# Designing a minibinder against a PrtN family protein

The target is a pyocin activator PrtN family protein from an unclassified Endozoicomonas.

Target sequence: MDITFALLARYKSPFVALEEVCEDFFKVSPRKTKLLVASGEFPIPVTRTTSSQKAPYLIKVDDLAKYLDECYASSRDEWERVNRLR

Starting binder: SMKAQIVLNFFLAASESLMELMRNTPLSRRQLRYVRSFLRMLERVPGMPPARVAEFRAVLREEQARAAARDGPTGPDD

Predicted complex (target, then binder):
């Protein structure tokens, strides 16, 4: 998977911190992101290495890649729909 | 749309990381196949600057040439 390879090349880990992903791609504040995770509304599974409330949320690169594949397909469909010029 | 912006942001950032990787690290044939596949997606991202695609393509071309030289000779060519 080319998206998975690109993510591994960028983060050099099979897991990436939620804050880093949000800053890079989602453009959502860390505060709002944590609220979405707590309410179950964040679109990608997150995990913590410990039960501590201070432990960082982590995202598995495979799950992130899957979500980005879906976004890519959605973005392409939207673009094609608009640009059919009907 | 939010998903379109997420995709654009990802491909901008990932293409930079991959170009840096290619400039600094020899890639295998398998890895180069993944990068070529990534380029095909990059070219089709709505809103992707043509200059970014051109830069990425140039960096890839150079690494492919270096990789061909590393794979060894097909025989004496002098």

Every structure and outcome here reflects a computer model's picture of the interface, and none was measured in a lab.

## The first helix and its neighbours

What happens with A13->I and Y34->N, given that the binder's A13 hydrogen-bonds through its backbone to target R10, and its Y34 leans on target F5? Predicted affinity increases. The new I13 touches target R10, D24 and F25, while N34 stays against F5. Isoleucine may fill space that alanine leaves empty, though either mutation could be responsible. Both are kept in the best design so far, which is always the base and comparison for the next design.

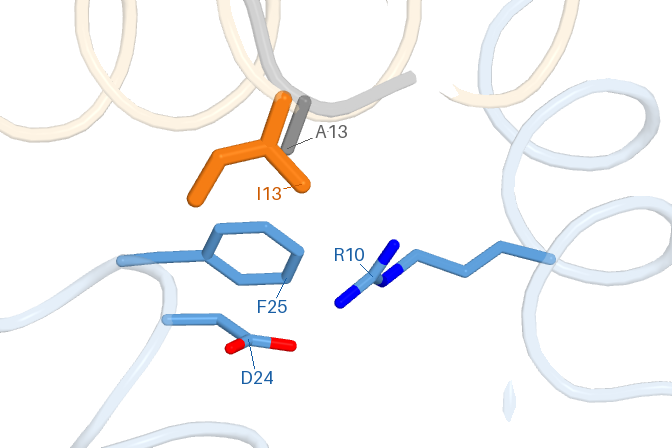
A13->I, with the old side chain in gray, the new one in orange, and target R10, D24 and F25 in blue. Each close-up shows one of several predicted models, with close polar atoms joined by dashes; some don't hold up in repeat predictions, and the text doesn't count them.

How does the binder respond to V7->L and L18->N, where the valine touches target C71 and Y72 and the leucine touches target F5? The pair is predicted to be severely damaging and is dropped. The binder can no longer be placed reliably, so crowding at position 7 and lost hydrophobic contact at position 18 are only guesses.

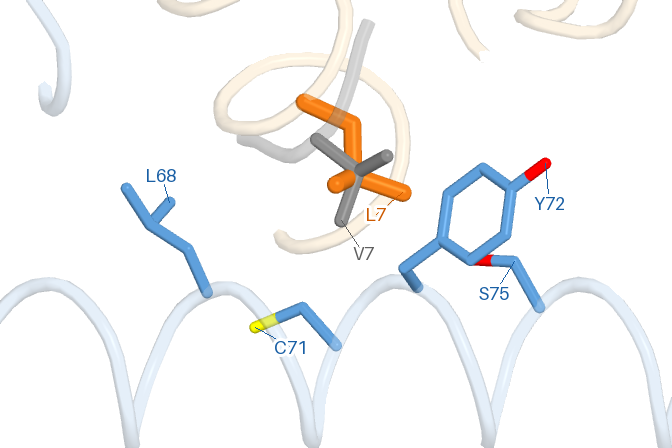
V7->L beside target L68, C71, Y72 and S75.

## Where the second helix meets the loop

The binder's R40 grazes target Y72, and its P46 rests on target S75, R76 and W79. What do R40->K and P46->E do? The modelled interaction gets much weaker. K40 remains peripheral, but E46 holds only W79, and the binder's S1 loses its hydrogen bond to target E78. Proline's rigid ring may shape this loop in a way glutamate cannot.

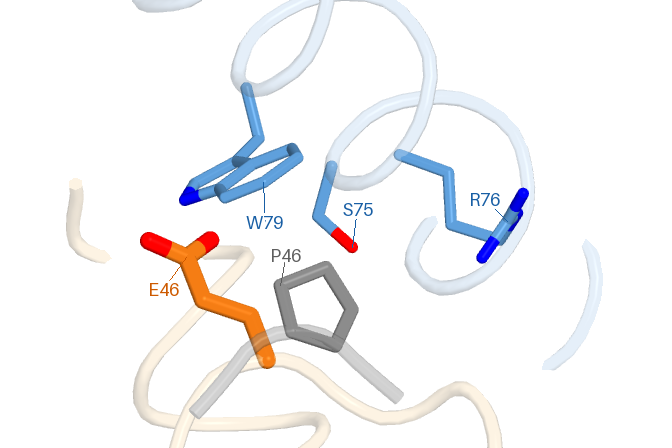
P46->E with target S75, R76 and W79.

What about R44->Y and V45->I, when the arginine lies against target R76 with a backbone hydrogen bond, despite their like charges, and the valine meets target Y72? Predicted affinity decreases sharply. I45 keeps its contact, but Y44 only skims Y72 and R76, and the binder's M41 loses its backbone hydrogen bond to Y72. Arginine's contacts may be worth more than its charge repulsion costs.

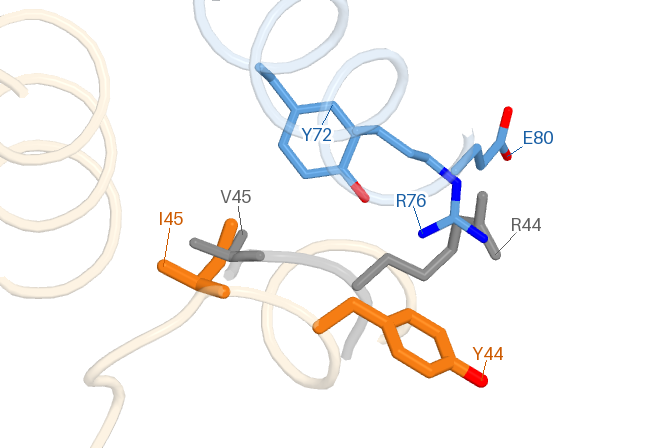
R44->Y and V45->I near target Y72, R76 and E80.

## The aromatic core and the N-terminus

The binder's F11 contacts target I3 and Y72, while its S37 touches target D2. How do F11->T and S37->N fare? They are predicted to be highly damaging. Neither new residue keeps a stable target contact, and the binder's hydrogen bonds to target R10 and Y72 disappear. Threonine probably cannot cover the surface that the ring does.

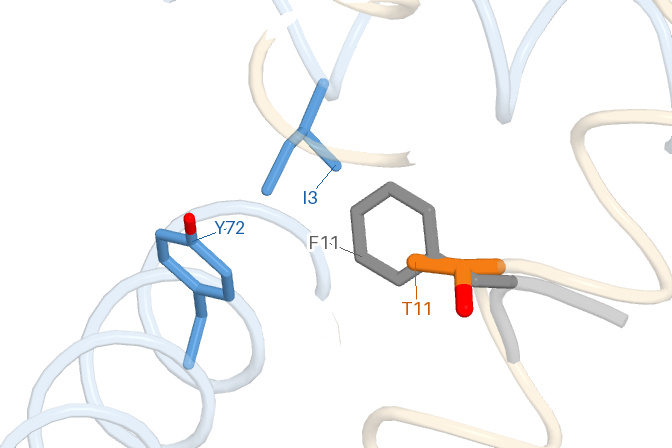
F11->T with target I3 and Y72.

What follows from S1->D and A4->P, where the serine hydrogen-bonds to target E78 and the alanine brushes target S75 and E78? The modelled interaction gets weaker. D1 finds no lasting partner, and P4 only grazes S75. Aspartate may be repelled by E78, and proline may disturb the start of the helix.

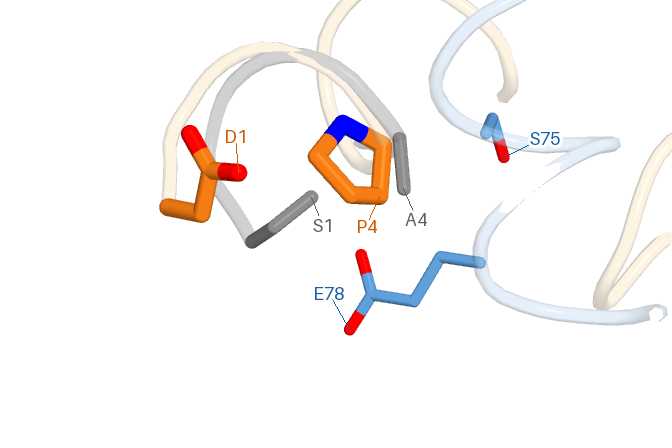
A4->P and S1->D near target S75 and E78.

The binder's F10 nestles among target I3, L7, F25 and L68, whereas its L21 hardly reaches target A9. What is the effect of F10->E and L21->M? Predicted affinity decreases steeply, and no trustworthy binding arrangement emerges. Burying a charge in a hydrophobic pocket is the likelier cause, although the mutations are not tested apart.

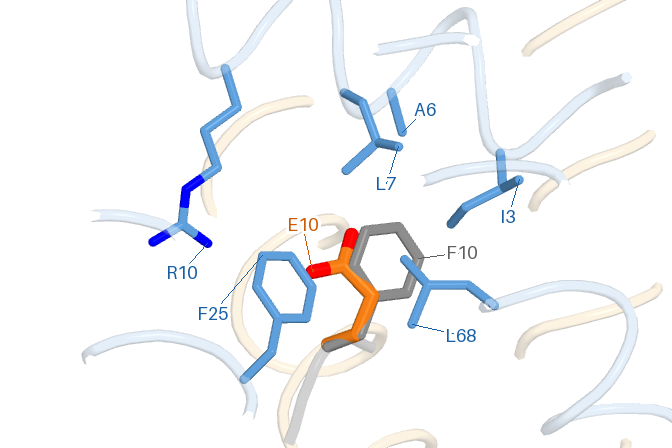
F10->E among target I3, A6, L7, R10, F25 and L68.

How do F11->M and M41->L play out? Both old residues touch target I3 and Y72, and M41 also meets target D2 and forms a backbone hydrogen bond with Y72. The modelled interaction gets far weaker. L41 retains all of this except the D2 contact, but M11 has no consistent hold on the target. Hydrophobicity alone may not be enough at position 11.

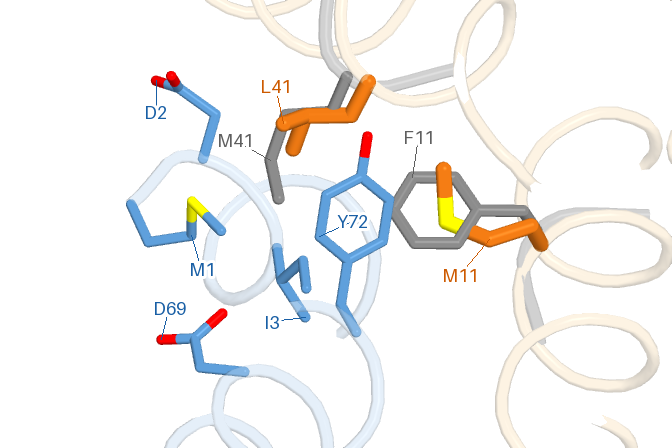
M41->L and F11->M with target M1, D2, I3, D69 and Y72.

## Along the second helix

What do Q31->T and M41->R bring, with the glutamine just reaching target F5 and the methionine lying against target D2, I3 and Y72? The pair is predicted to be advantageous and joins the best design so far. T31 settles against F5, while R41 forms salt bridges with target D2 and D69 and keeps the backbone hydrogen bond to Y72. Closer packing, complementary charge or both could explain the gain.

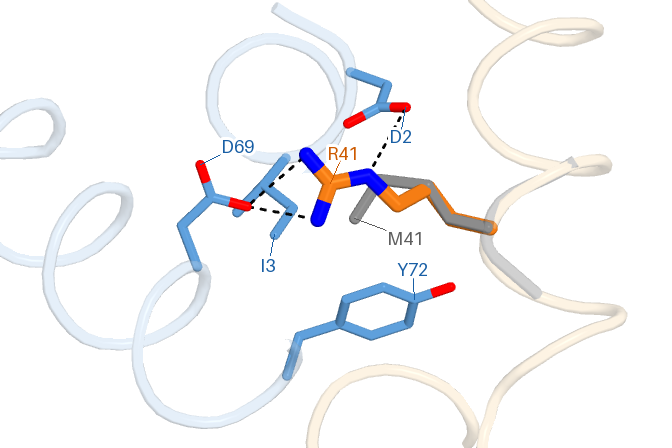
M41->R with target D2, I3, D69 and Y72.

The binder's F38 sits on target A6, and its V45 on target Y72. Where do F38->I and V45->M lead? The modelled interaction gets stronger, and both mutations are carried forward. I38 touches target D2 instead of A6, and M45 stays on Y72. Flexible methionine may fit that ring better, but with some packing lost elsewhere, the contacts offer no clear explanation.

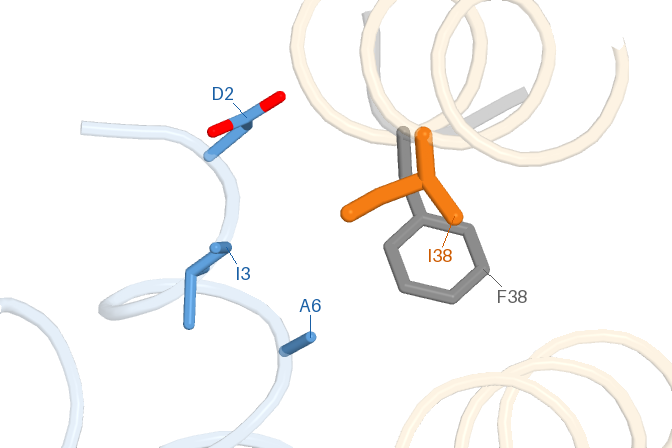
F38->I beside target D2, I3 and A6.

With the binder's I38 now on target D2 and its R44 still on target R76, what comes of I38->S and R44->N? Predicted affinity decreases greatly. S38 shifts to target M1, N44 scarcely reaches R76, and hydrogen bonds to target R10 and D2 vanish. The smaller polar residues may leave the second helix poorly supported.

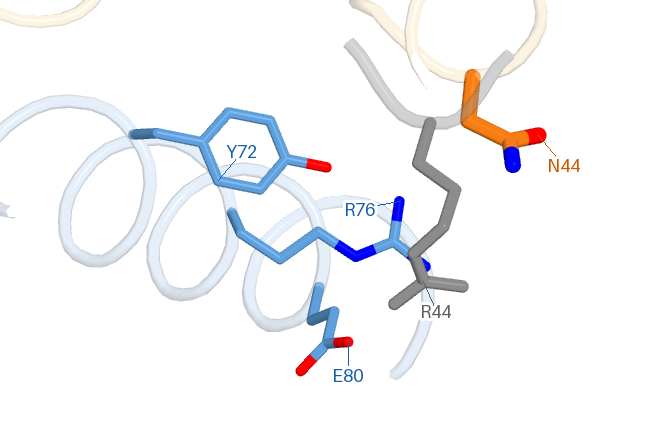
R44->N near target Y72, R76 and E80.

## The first helix and the interface edges

What happens with I6->F and A14->L, where the isoleucine contacts target F26 and the alanine lightly touches target A6? The combination is predicted to be very damaging. F6 adds target Y67, L68 and C71, and L14 reaches target A6 and L7, but the binder's F10 loses target I3 and L7. The added bulk seems to gain contacts at the price of unseating a central anchor.

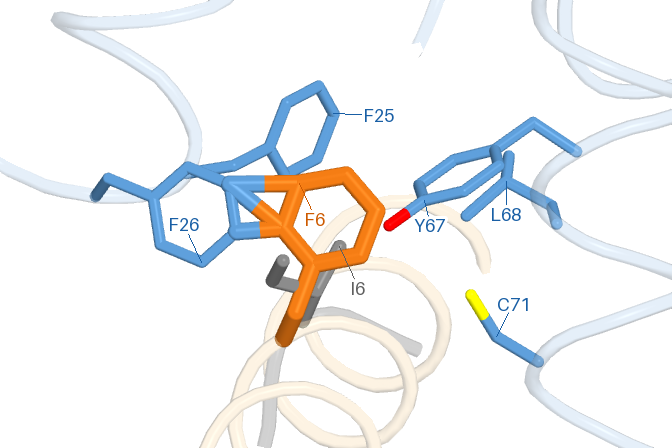
I6->F among target F25, F26, Y67, L68 and C71.

The binder's K3 lies along target C71, and its P46 against target R76 and W79. How do K3->L and P46->R fare? The modelled interaction gets much weaker, and the binder's placement becomes uncertain. An arginine could repel R76 or loosen the loop, but there are no dependable contacts to confirm this.

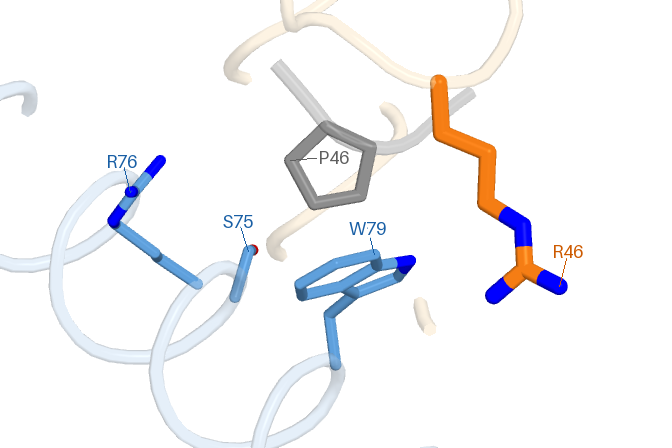
P46->R with target S75, R76 and W79.

What about S1->L and K3->T, which replace the residues meeting target E78 and C71, respectively? There is a large decrease in predicted affinity. T3 still touches C71, while L1 moves to target F26. Leucine's side chain cannot hydrogen-bond to E78, which may contribute, as may the loss of lysine's charge.

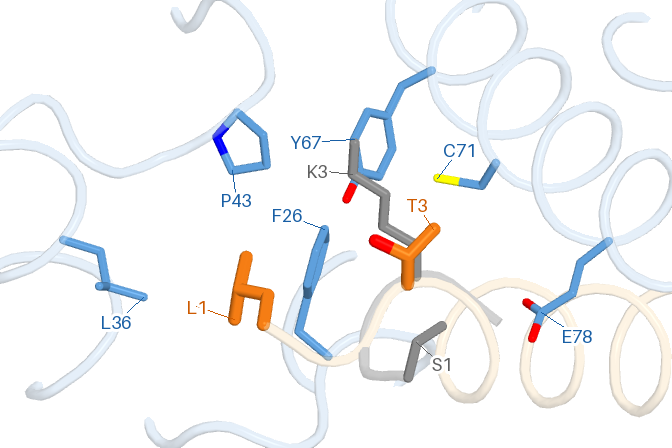
K3->T and S1->L with target F26, L36, P43, Y67, C71 and E78.

The binder's N9 touches target F25 and hydrogen-bonds to its backbone. What does N9->L do together with K3->M, next to target C71? This pair is predicted to be severely damaging, leaving no convincing bound structure. Leucine may strand a polar backbone group without a partner, though the missing lysine could matter too.

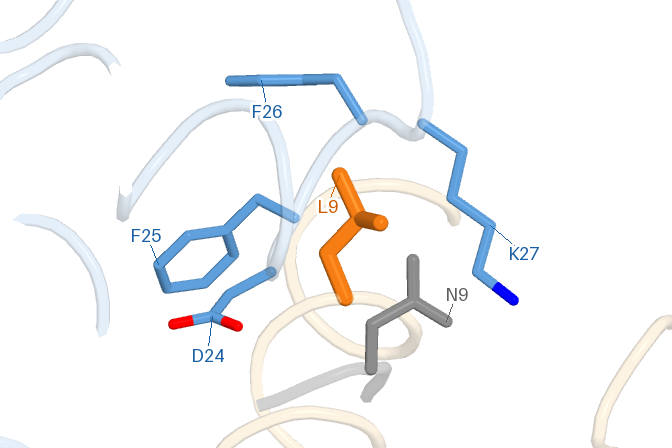
N9->L beside target D24, F25, F26 and K27.

## Around target I3 and Y72

What if I38->F and R41->M restore the starting residues, replacing an isoleucine on target D2 and an arginine salt-bridged to target D2 and D69? The swap is predicted to be tolerated, with about the same result, so the best design so far keeps I38 and R41. F38 returns to target A6, and M41 holds target D2, I3 and Y72 without salt bridges. Regained packing may offset the lost charge pairing, or the earlier gains may owe more to Q31->T and V45->M.

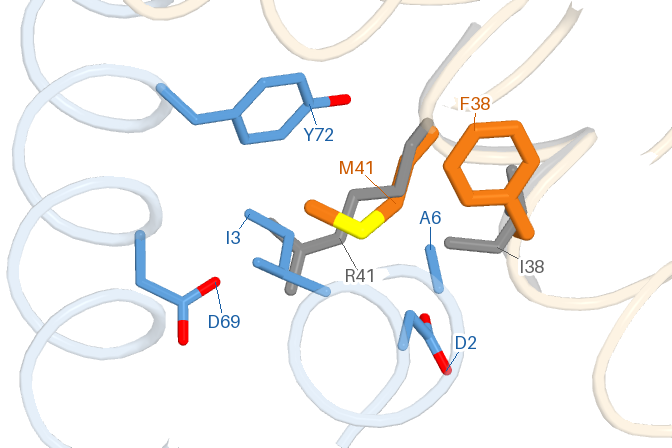
R41->M and I38->F with target D2, I3, A6, D69 and Y72.

How does the binder take K3->F and F11->L, with the lysine on target C71 and the phenylalanine on target I3 and Y72? The modelled interaction gets far weaker. F3 spreads across target C71, S74 and S75, but L11 makes no lasting contact, and the binder's R41 loses its backbone hydrogen bond to Y72. Like threonine and methionine, leucine appears unable to stand in for the ring.

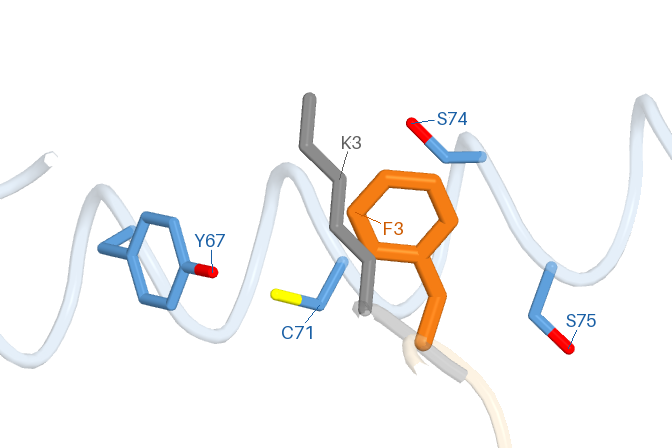
K3->F near target Y67, C71, S74 and S75.

## What this target wants from a binder

The best design overall carries A13->I, Q31->T, Y34->N, F38->I, M41->R and V45->M, and its modelled interaction is far stronger than the starting binder's.

Final binder: SMKAQIVLNFFLIASESLMELMRNTPLSRRTLRNVRSILRRLERMPGMPPARVAEFRAVLREEQARAAARDGPTGPDD

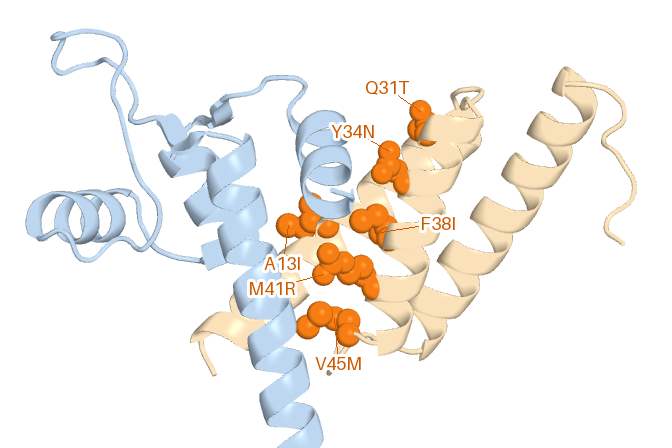
The final complex, with the target in pale blue, the binder in pale orange, and side chains that differ from the start as orange spheres.

Because the mutations come in pairs, preferences at single positions are inferences. The predictions favor an aromatic core, with the binder's F10 among target I3, L7, F25 and L68, and its F11 against target I3 and Y72. Around these, they favor moderately sized hydrophobic residues at binder positions 6, 7, 13 and 18, and polar partners for target E78 and the F25 backbone, supplied by the binder's S1 and N9.

On the second helix and loop, the favored binder puts T31 on target F5, M45 on target Y72, R44 along target R76 and P46 against target W79. Binder positions 38 and 41 allow a choice, as isoleucine with arginine does about as well as phenylalanine with methionine.

The predictions argue against burying charge at binder position 10, removing the ring at 11, or enlarging 6 and 14 together. Every design that replaces the binder's K3, R44 or P46 also fares much worse. Extra contacts appear to be worth little when they displace the ones holding the core in place.